Scientist: The target is a flavodoxin-like domain-containing protein: MKIAIRYYTKSGNTRKLAEAIGRAIGVAPEDISNPLTEDVDLLFLGSSVYKAGVDKAVKRFISDLDVKVGKIVNFSSAALISGTYRQVKKLAAARGIAMADEEFHCKGSFHGLFKSHPDTVDLKNAGAFAENVVAGGK

The starting nanobody, numbered sequentially along its chain: QVQLVESGGGLVQAGGSLRLSCAASGIILSINVSAWYRQDPGKQRALVARIFRSGLTAYDDSVKGRFTISRDNAKNTVHLQMNSLKPEDTAVYYCNAVIADSFPTYWGQGTQVTVSS

In silico complex, binder last:
């Protein structure tokens, strides 16, 4: 099983999640500015929500995928909505890429809201989520 | 500096068993995940088995039911029990671990496993 982790964040919130996931499953995370260069069975894809939706950079990353991706596993942080899963699923479907039903989201700090988030509990839960996805999927 | 050292490889007949061990030495703060990879002749390294900090395990389909990964936290060792070995299991086996917050991960030097028919 080949696994990659890619994330997009402006504030660092989703990078914290990606790093916790990476430590839990033994995969070094990278920012979405680093394209996938080989086929993967699982892509953990992380995004933060700013305003109402995923950033154009995330949309472009998905549209530009030029390797085979077996399944996308979504994770996100947001202050104003409950995560990015539905938006990322729609983008993945446009590319014919399957989405895992399992997803992770938590609060993230934004303009004084949720200042300490993601916190240590959020990071522990993200790691446990990733372990369960990898262990349960094969 | 952390070092991973594999042992327990060798020559075995098809249907036989081997037990690989991986010992971690150096400054060991915590081990988040450990894995065994193998490199078949002429191919790239492929995951064989993984054990997570929680104790959950994951296996490649080709080894399920034959191989068992386990960990001894007191000795900082990880084991791969390989049963019902096949000639197709012939490879160099590598130990891999994520220790503390380190990236990239740590690798052992590899140990040869050869399964004769």
């Amino acid at each position: 099983m080949k696994i990659a982790i890619r994330y997009y964040t402006k504030s660092g919130n989703t990078r914290k999640l990606a790093e916790a996931i990476g430590r839990a499953i033994g995969v070094a995370p990278e920012d979405i500015s680093n394209p996938l260069t080989e086929d993967v069975d699982l892509l953990f894809l992380g995004s933060s929500v700013y305003k109402a939706g995923v950033d154009k950079a995330v949309k472009r990353f998905i549209s530009d995928l030029d390797v085979k991706v077996g399944k996308i596993v979504n994770f996100s942080s947001a202050a104003l909505i409950s995560g990015t899963y539905r938006q990322v699923k729609k983008l993945a479907a446009a590319r014919g890429i399957a989405m895992a039903d399992e997803e992770f989201h938590c609060k993230g700090s934004f303009h004084g809201l949720f200042k300490s988030h993601p916190d240590t509990v959020d990071l522990k839960n993200a790691g446990a989520f990733a372990e369960n996805v990898v262990a349960g999927g094969k | 500096q952390v070092q991973l050292v594999e042992s327990g490889g060798g020559l075995v007949q098809a249907g036989g068993s081997l037990r690989l061990s991986c010992a971690a030495s150096g400054i060991i703060l915590s081990i988040n995940v450990s894995a065994w990879y193998r490199q078949d002749p002429g191919k790239q390294r492929a995951l064989v088995a993984r054990i997570f900090r929680s104790g959950l395990t994951a296996y490649d389909d080709s080894v399920k039911g034959r191989f068992t990964i386990s960990r001894d936290n007191a000795k900082n060792t990880v084991h791969l029990q390989m049963n019902s070995l096949k000639p197709e299991d012939t490879a160099v086996y590598y130990c891999n671990a994520v220790i503390a917050d380190s990236f990239p991960t740590y690798w052992g030097q590899g140990t040869q496993v050869t399964v004769s028919s």

Every structure and every effect on binding here comes from computation, not experiment.

In the binder's CDR3, F103 packs against target G22, R23, A28 and P29. How does predicted binding shift, if at all, with F103K?

Colleague: It shifts sharply downward, and the mutant has no reliable docked position. Lysine probably can't replace the ring's broad nonpolar surface, and it brings a positive charge near target R23. The starting design stays.

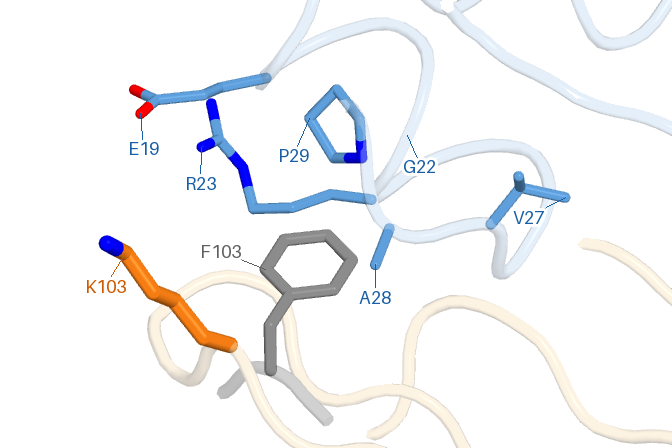
F103K overlaid on the earlier pose near target G22, R23, A28 and P29, with the old side chain gray, the new one orange and target residues blue. Throughout, dashed lines are the polar contacts of just the one model drawn; only those that persist from model to model count as bonds in the text.

Scientist: Binder T105, also in CDR3, only grazes target G26. How does T105E stack up against the best design so far?

Colleague: Ahead of it in predicted binding, so it carries forward. The glutamate makes no lasting contact. Elsewhere, binder A58 now packs against target A135, and binder F103 against target G26. Binder R50 loses its hydrogen bond to the target's I25 backbone, and binder D101 loses its packing and salt bridge with target R23. That mixed exchange doesn't clearly explain the gain.

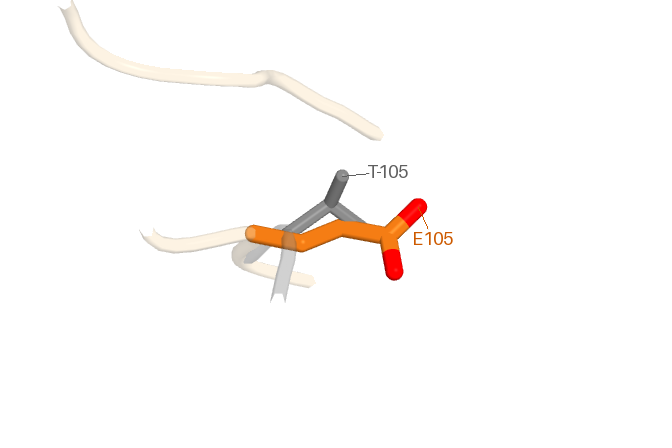
T105E, with the old binder overlaid on the new pose and no target residue close enough to draw.

Scientist: In CDR2, binder S54 hydrogen-bonds to target E131. Does S54G hold on to the target more tightly?

Colleague: Seemingly not; its predicted grip loosens greatly, and no dependable pose emerges. Glycine has no hydroxyl to offer the carboxylate and may also make the loop floppier. Serine stays.

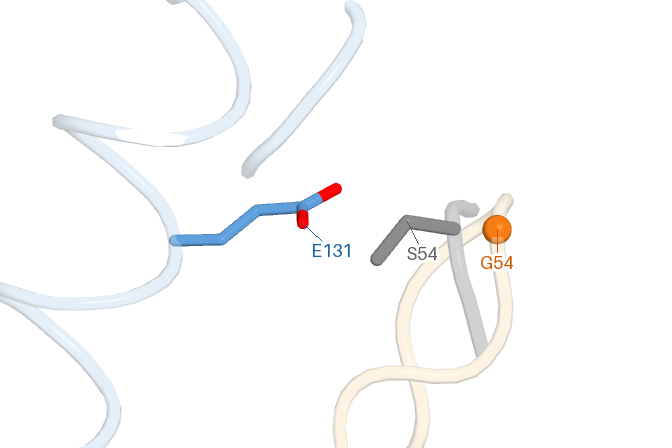
S54G overlaid on the earlier pose beside target E131.

Scientist: With T105E in place, binder F103 covers target G22, R23, G26, V27, A28 and P29. Which way does binding move with F103T?

Colleague: Steeply downward in the prediction, with the mutant's placement uncertain. Threonine is short and partly polar, so it probably can't span this stretch of helix and loop.

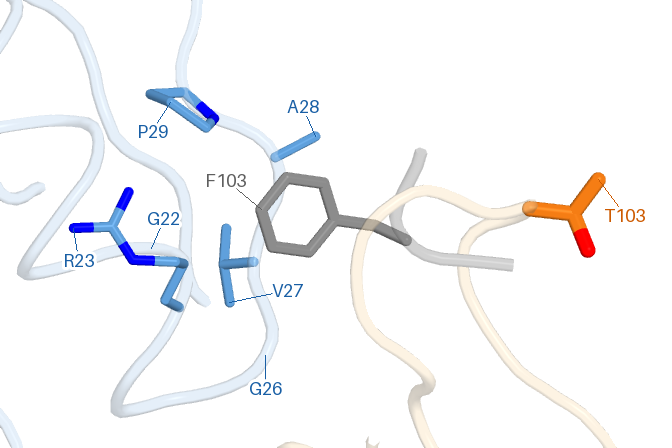
F103T overlaid on the earlier pose near target G22, R23 and G26 through P29.

Scientist: Binder F52, in CDR2, rests against target I25, E131, V134 and A135. Would F52L be a step backward?

Colleague: Yes, predicted binding worsens greatly, and the complex can't be modelled with confidence. Leucine is hydrophobic too, but it may lack the reach and flat face to cover this largely nonpolar helical patch.

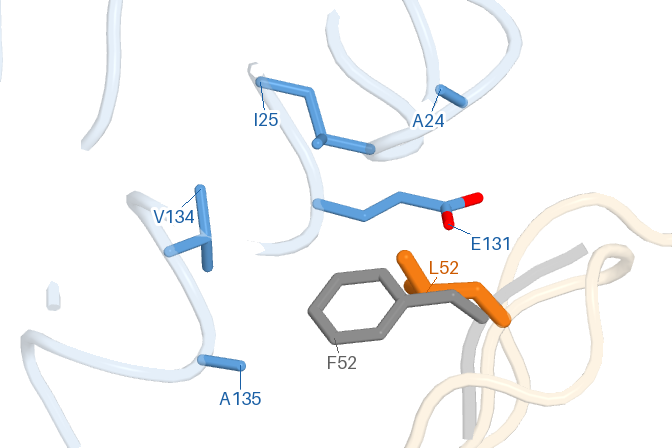
F52L overlaid on the earlier pose near target I25, E131, V134 and A135.

Scientist: Back to binder F103, lying across target G22, R23 and G26 through P29. Is F103V a poorer binder than the best design so far?

Colleague: Yes, it is predicted to be far poorer, again without a trustworthy pose. Valine is nonpolar, so hydrophobicity alone seems insufficient. Taken with lysine and threonine, it suggests the site needs the ring's size and shape. The best design so far still carries only T105E.

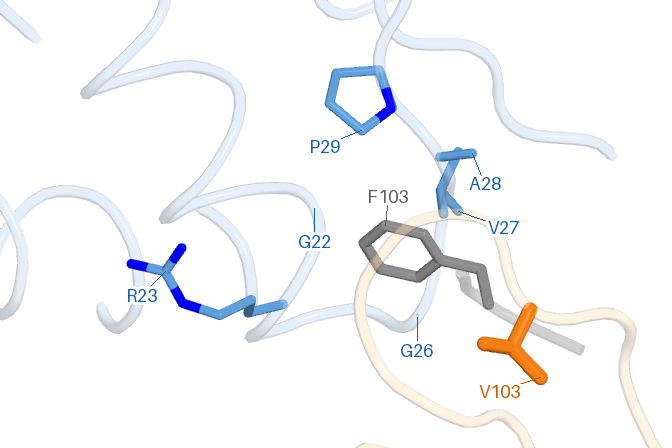
F103V overlaid on the earlier pose near target G22, R23 and G26 through P29.

Scientist: Next door, binder P104 has no persistent contact with the target. Does binding shift with P104D?

Colleague: It shifts upward in the prediction, so P104D joins T105E. Aspartate makes no steady contact either, so the contacts don't explain this. Removing proline's backbone constraint or adding negative charge might help, but this mutant can't separate the two.

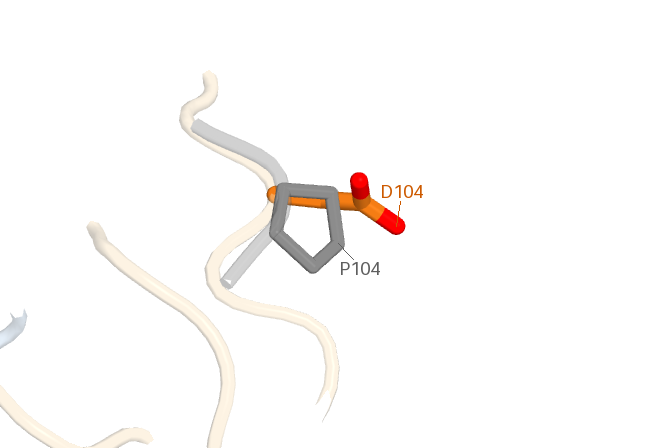
P104D, with no target residue near enough to show.

Scientist: In this updated design, binder F52 still touches target I25, E131, V134 and A135. How does F52L compare here?

Colleague: Far behind the best design so far in predicted binding. This time there is a pose: leucine keeps target E131 and V134 but lets go of I25 and A135. Binder R53 gains packing against target A24, while binder N32 and L56 lose theirs against target R23 and N132, respectively. That supports the idea that leucine covers too little of the patch. Phenylalanine stays.

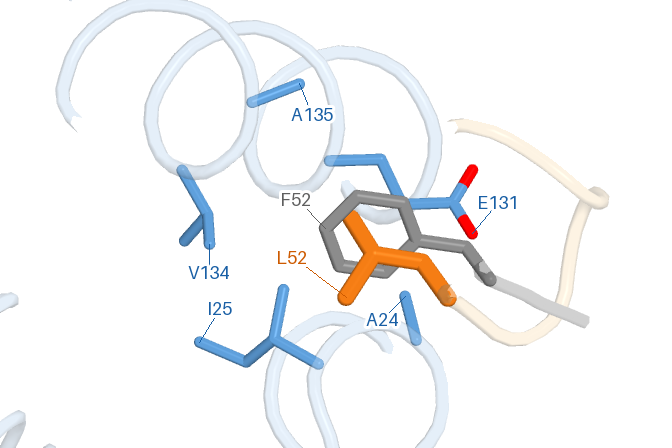
F52L among target A24, I25, E131, V134 and A135.

Scientist: In CDR1, binder N32 packs against target R23 and hydrogen-bonds to its backbone. Does N32S hold on more tightly?

Colleague: Seemingly yes, going by the prediction, and it is kept alongside P104D and T105E. Serine gives up the packing but hydrogen-bonds to the backbone of both target R23 and G26. A small polar side chain probably fits more closely where the target's helix ends and leaves backbone groups available.

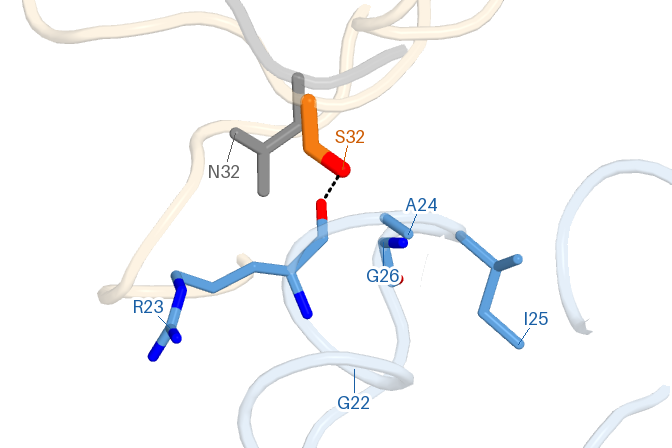
N32S beside target G22, R23, A24, I25 and G26.

Scientist: Binder S34, also in CDR1, makes no regular contact with the target. In which direction does S34M move binding?

Colleague: Downward: predicted binding deteriorates, so the edit is dropped. Methionine finds no steady contact either. Binder V33 gains packing against target G26, but binder S32 loses both hydrogen bonds to the target's backbone, and binder F52 loses target A135. The extra bulk may nudge neighboring residues out of position.

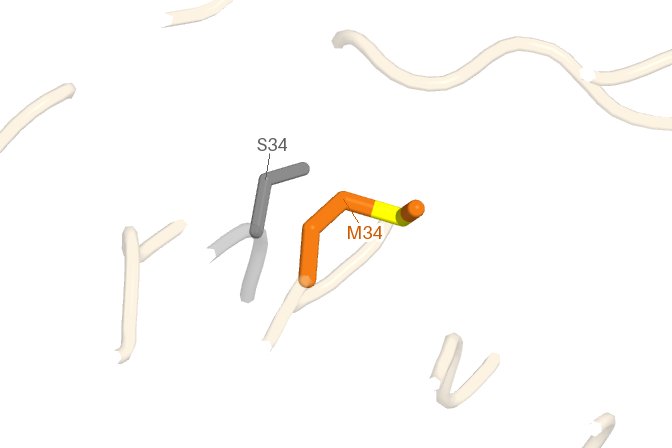
S34M, with no target residue within drawing range.

Scientist: Binder I99, in CDR3, has no consistent target contact. Would I99V be a step backward?

Colleague: No, more like standing still in predicted binding. Valine doesn't engage the target either, and trimming one carbon here probably matters little. The best design so far keeps isoleucine.

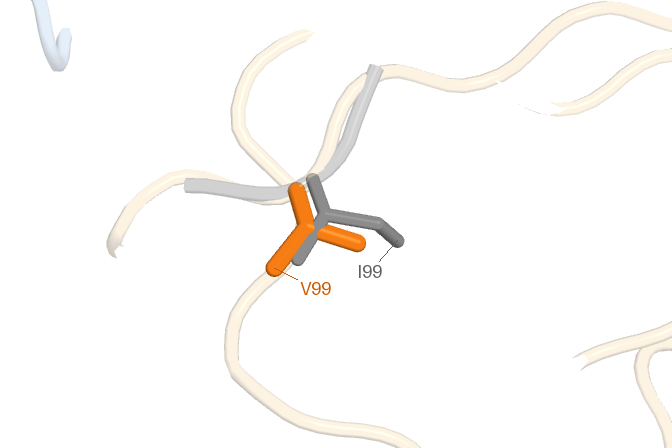
I99V, with no target residue close enough to appear.

Scientist: Binder A58, in CDR2, packs against target A135. Is A58E a poorer binder?

Colleague: Yes, far poorer by prediction, so alanine stays. Glutamate only brushes target M1, V134 and A135. Binder V33 picks up target G26 and binder Q44 hydrogen-bonds to target K2, but binder S32 loses both hydrogen bonds and binder F52 loses target A135. A longer, charged side chain probably sits badly against this nonpolar spot and shifts the binder.

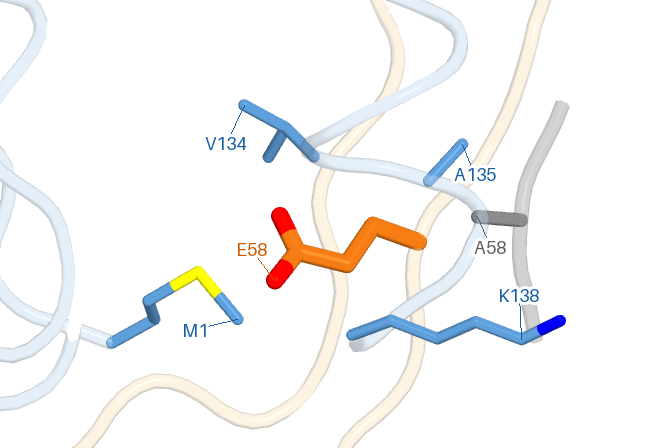
A58E near target M1, V134, A135 and K138.

Scientist: Binder S32 hydrogen-bonds to the backbone of target R23 and G26. What happens to binding with S32R?

Colleague: It is predicted to shift far downward. Arginine packs against target R23, but it loses both hydrogen bonds and puts two positive charges close together. Repulsion and bulk probably both count against it, so serine stays.

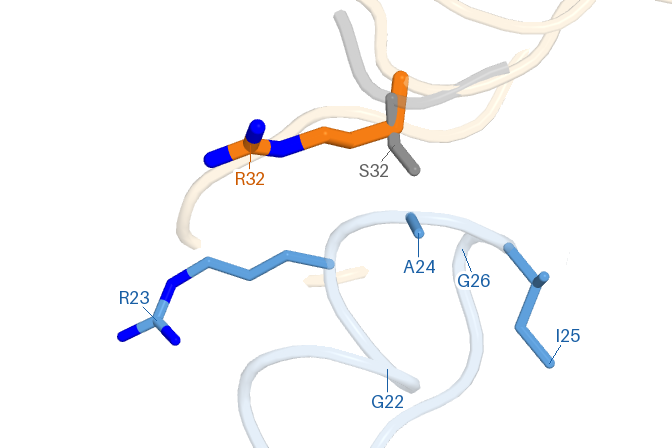
S32R beside target G22, R23, A24, I25 and G26.

Scientist: Binder F52 sits against target I25, E131, V134 and A135. How does F52Y stack up against the best design so far?

Colleague: Behind it in predicted binding, so it isn't kept. Tyrosine touches the same residues, and the backbone of binder S54 even gains a hydrogen bond to target E131, so the contacts don't explain the loss. Perhaps the ring supplies the coverage leucine lacks, while the added hydroxyl is costly to bury.

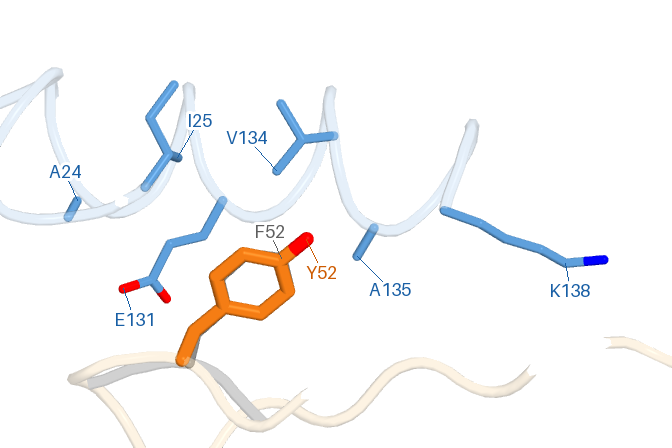
F52Y among target A24, I25, E131, V134, A135 and K138.

Scientist: Binder R53, in CDR2, only lightly touches target R23 and E131. Does R53Y hold on more tightly?

Colleague: Seemingly not; its modelled grip loosens, and arginine stays. Tyrosine merely skims target R23, A24 and E131. Binder V33 gains packing against target G26, but binder S32 again loses both hydrogen bonds. The ring may disturb CDR1's fit while adding little of its own.

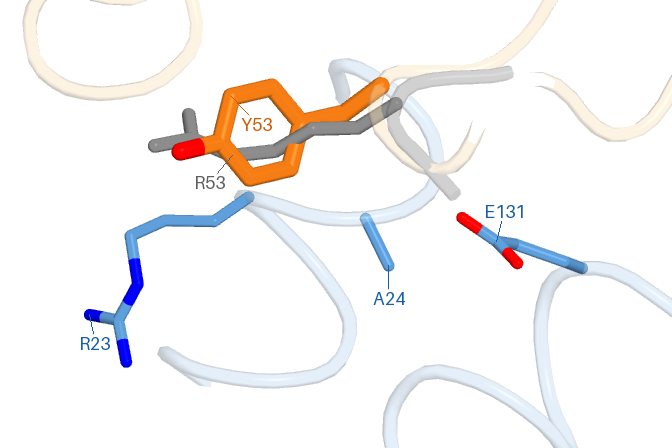
R53Y near target R23, A24 and E131.

Scientist: Which design comes out best overall?

Colleague: N32S+P104D+T105E, which is predicted to bind far better than the start, though its modelled interface is only moderately confident. Its sequence is: QVQLVESGGGLVQAGGSLRLSCAASGIILSISVSAWYRQDPGKQRALVARIFRSGLTAYDDSVKGRFTISRDNAKNTVHLQMNSLKPEDTAVYYCNAVIADSFDEYWGQGTQVTVSS

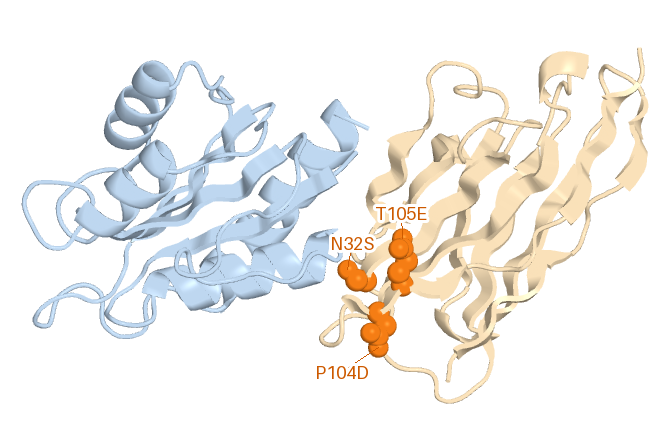
The whole final complex, with the target pale blue, the binder pale orange and the side chains that differ from the start as orange spheres.

Scientist: So what does this target want from a binder?

Colleague: The predictions favor two phenylalanines: binder F52 against target I25, E131, V134 and A135, and binder F103 across target G22 and G26 through P29. They also favor small hydrogen-bonding side chains, with binder S32 meeting the backbone of target R23 and G26, and binder S54 meeting target E131.

Nonpolar packing completes the modelled interface: binder V33 on target I25, binder L56 on target E131 and N132, binder A58 on target A135, and binder V98 on target G26. Acidic residues at binder positions 104 and 105 are favored too, although neither makes steady contact and the reason is unclear.

The predictions argue against replacing either phenylalanine, even with tyrosine at binder position 52, and against removing the hydroxyl of binder S54 or bringing positive charge close to target R23. They also disfavor methionine at binder position 34, tyrosine at 53 and glutamate at 58, each of which costs binder S32 its hydrogen bonds to the target's backbone.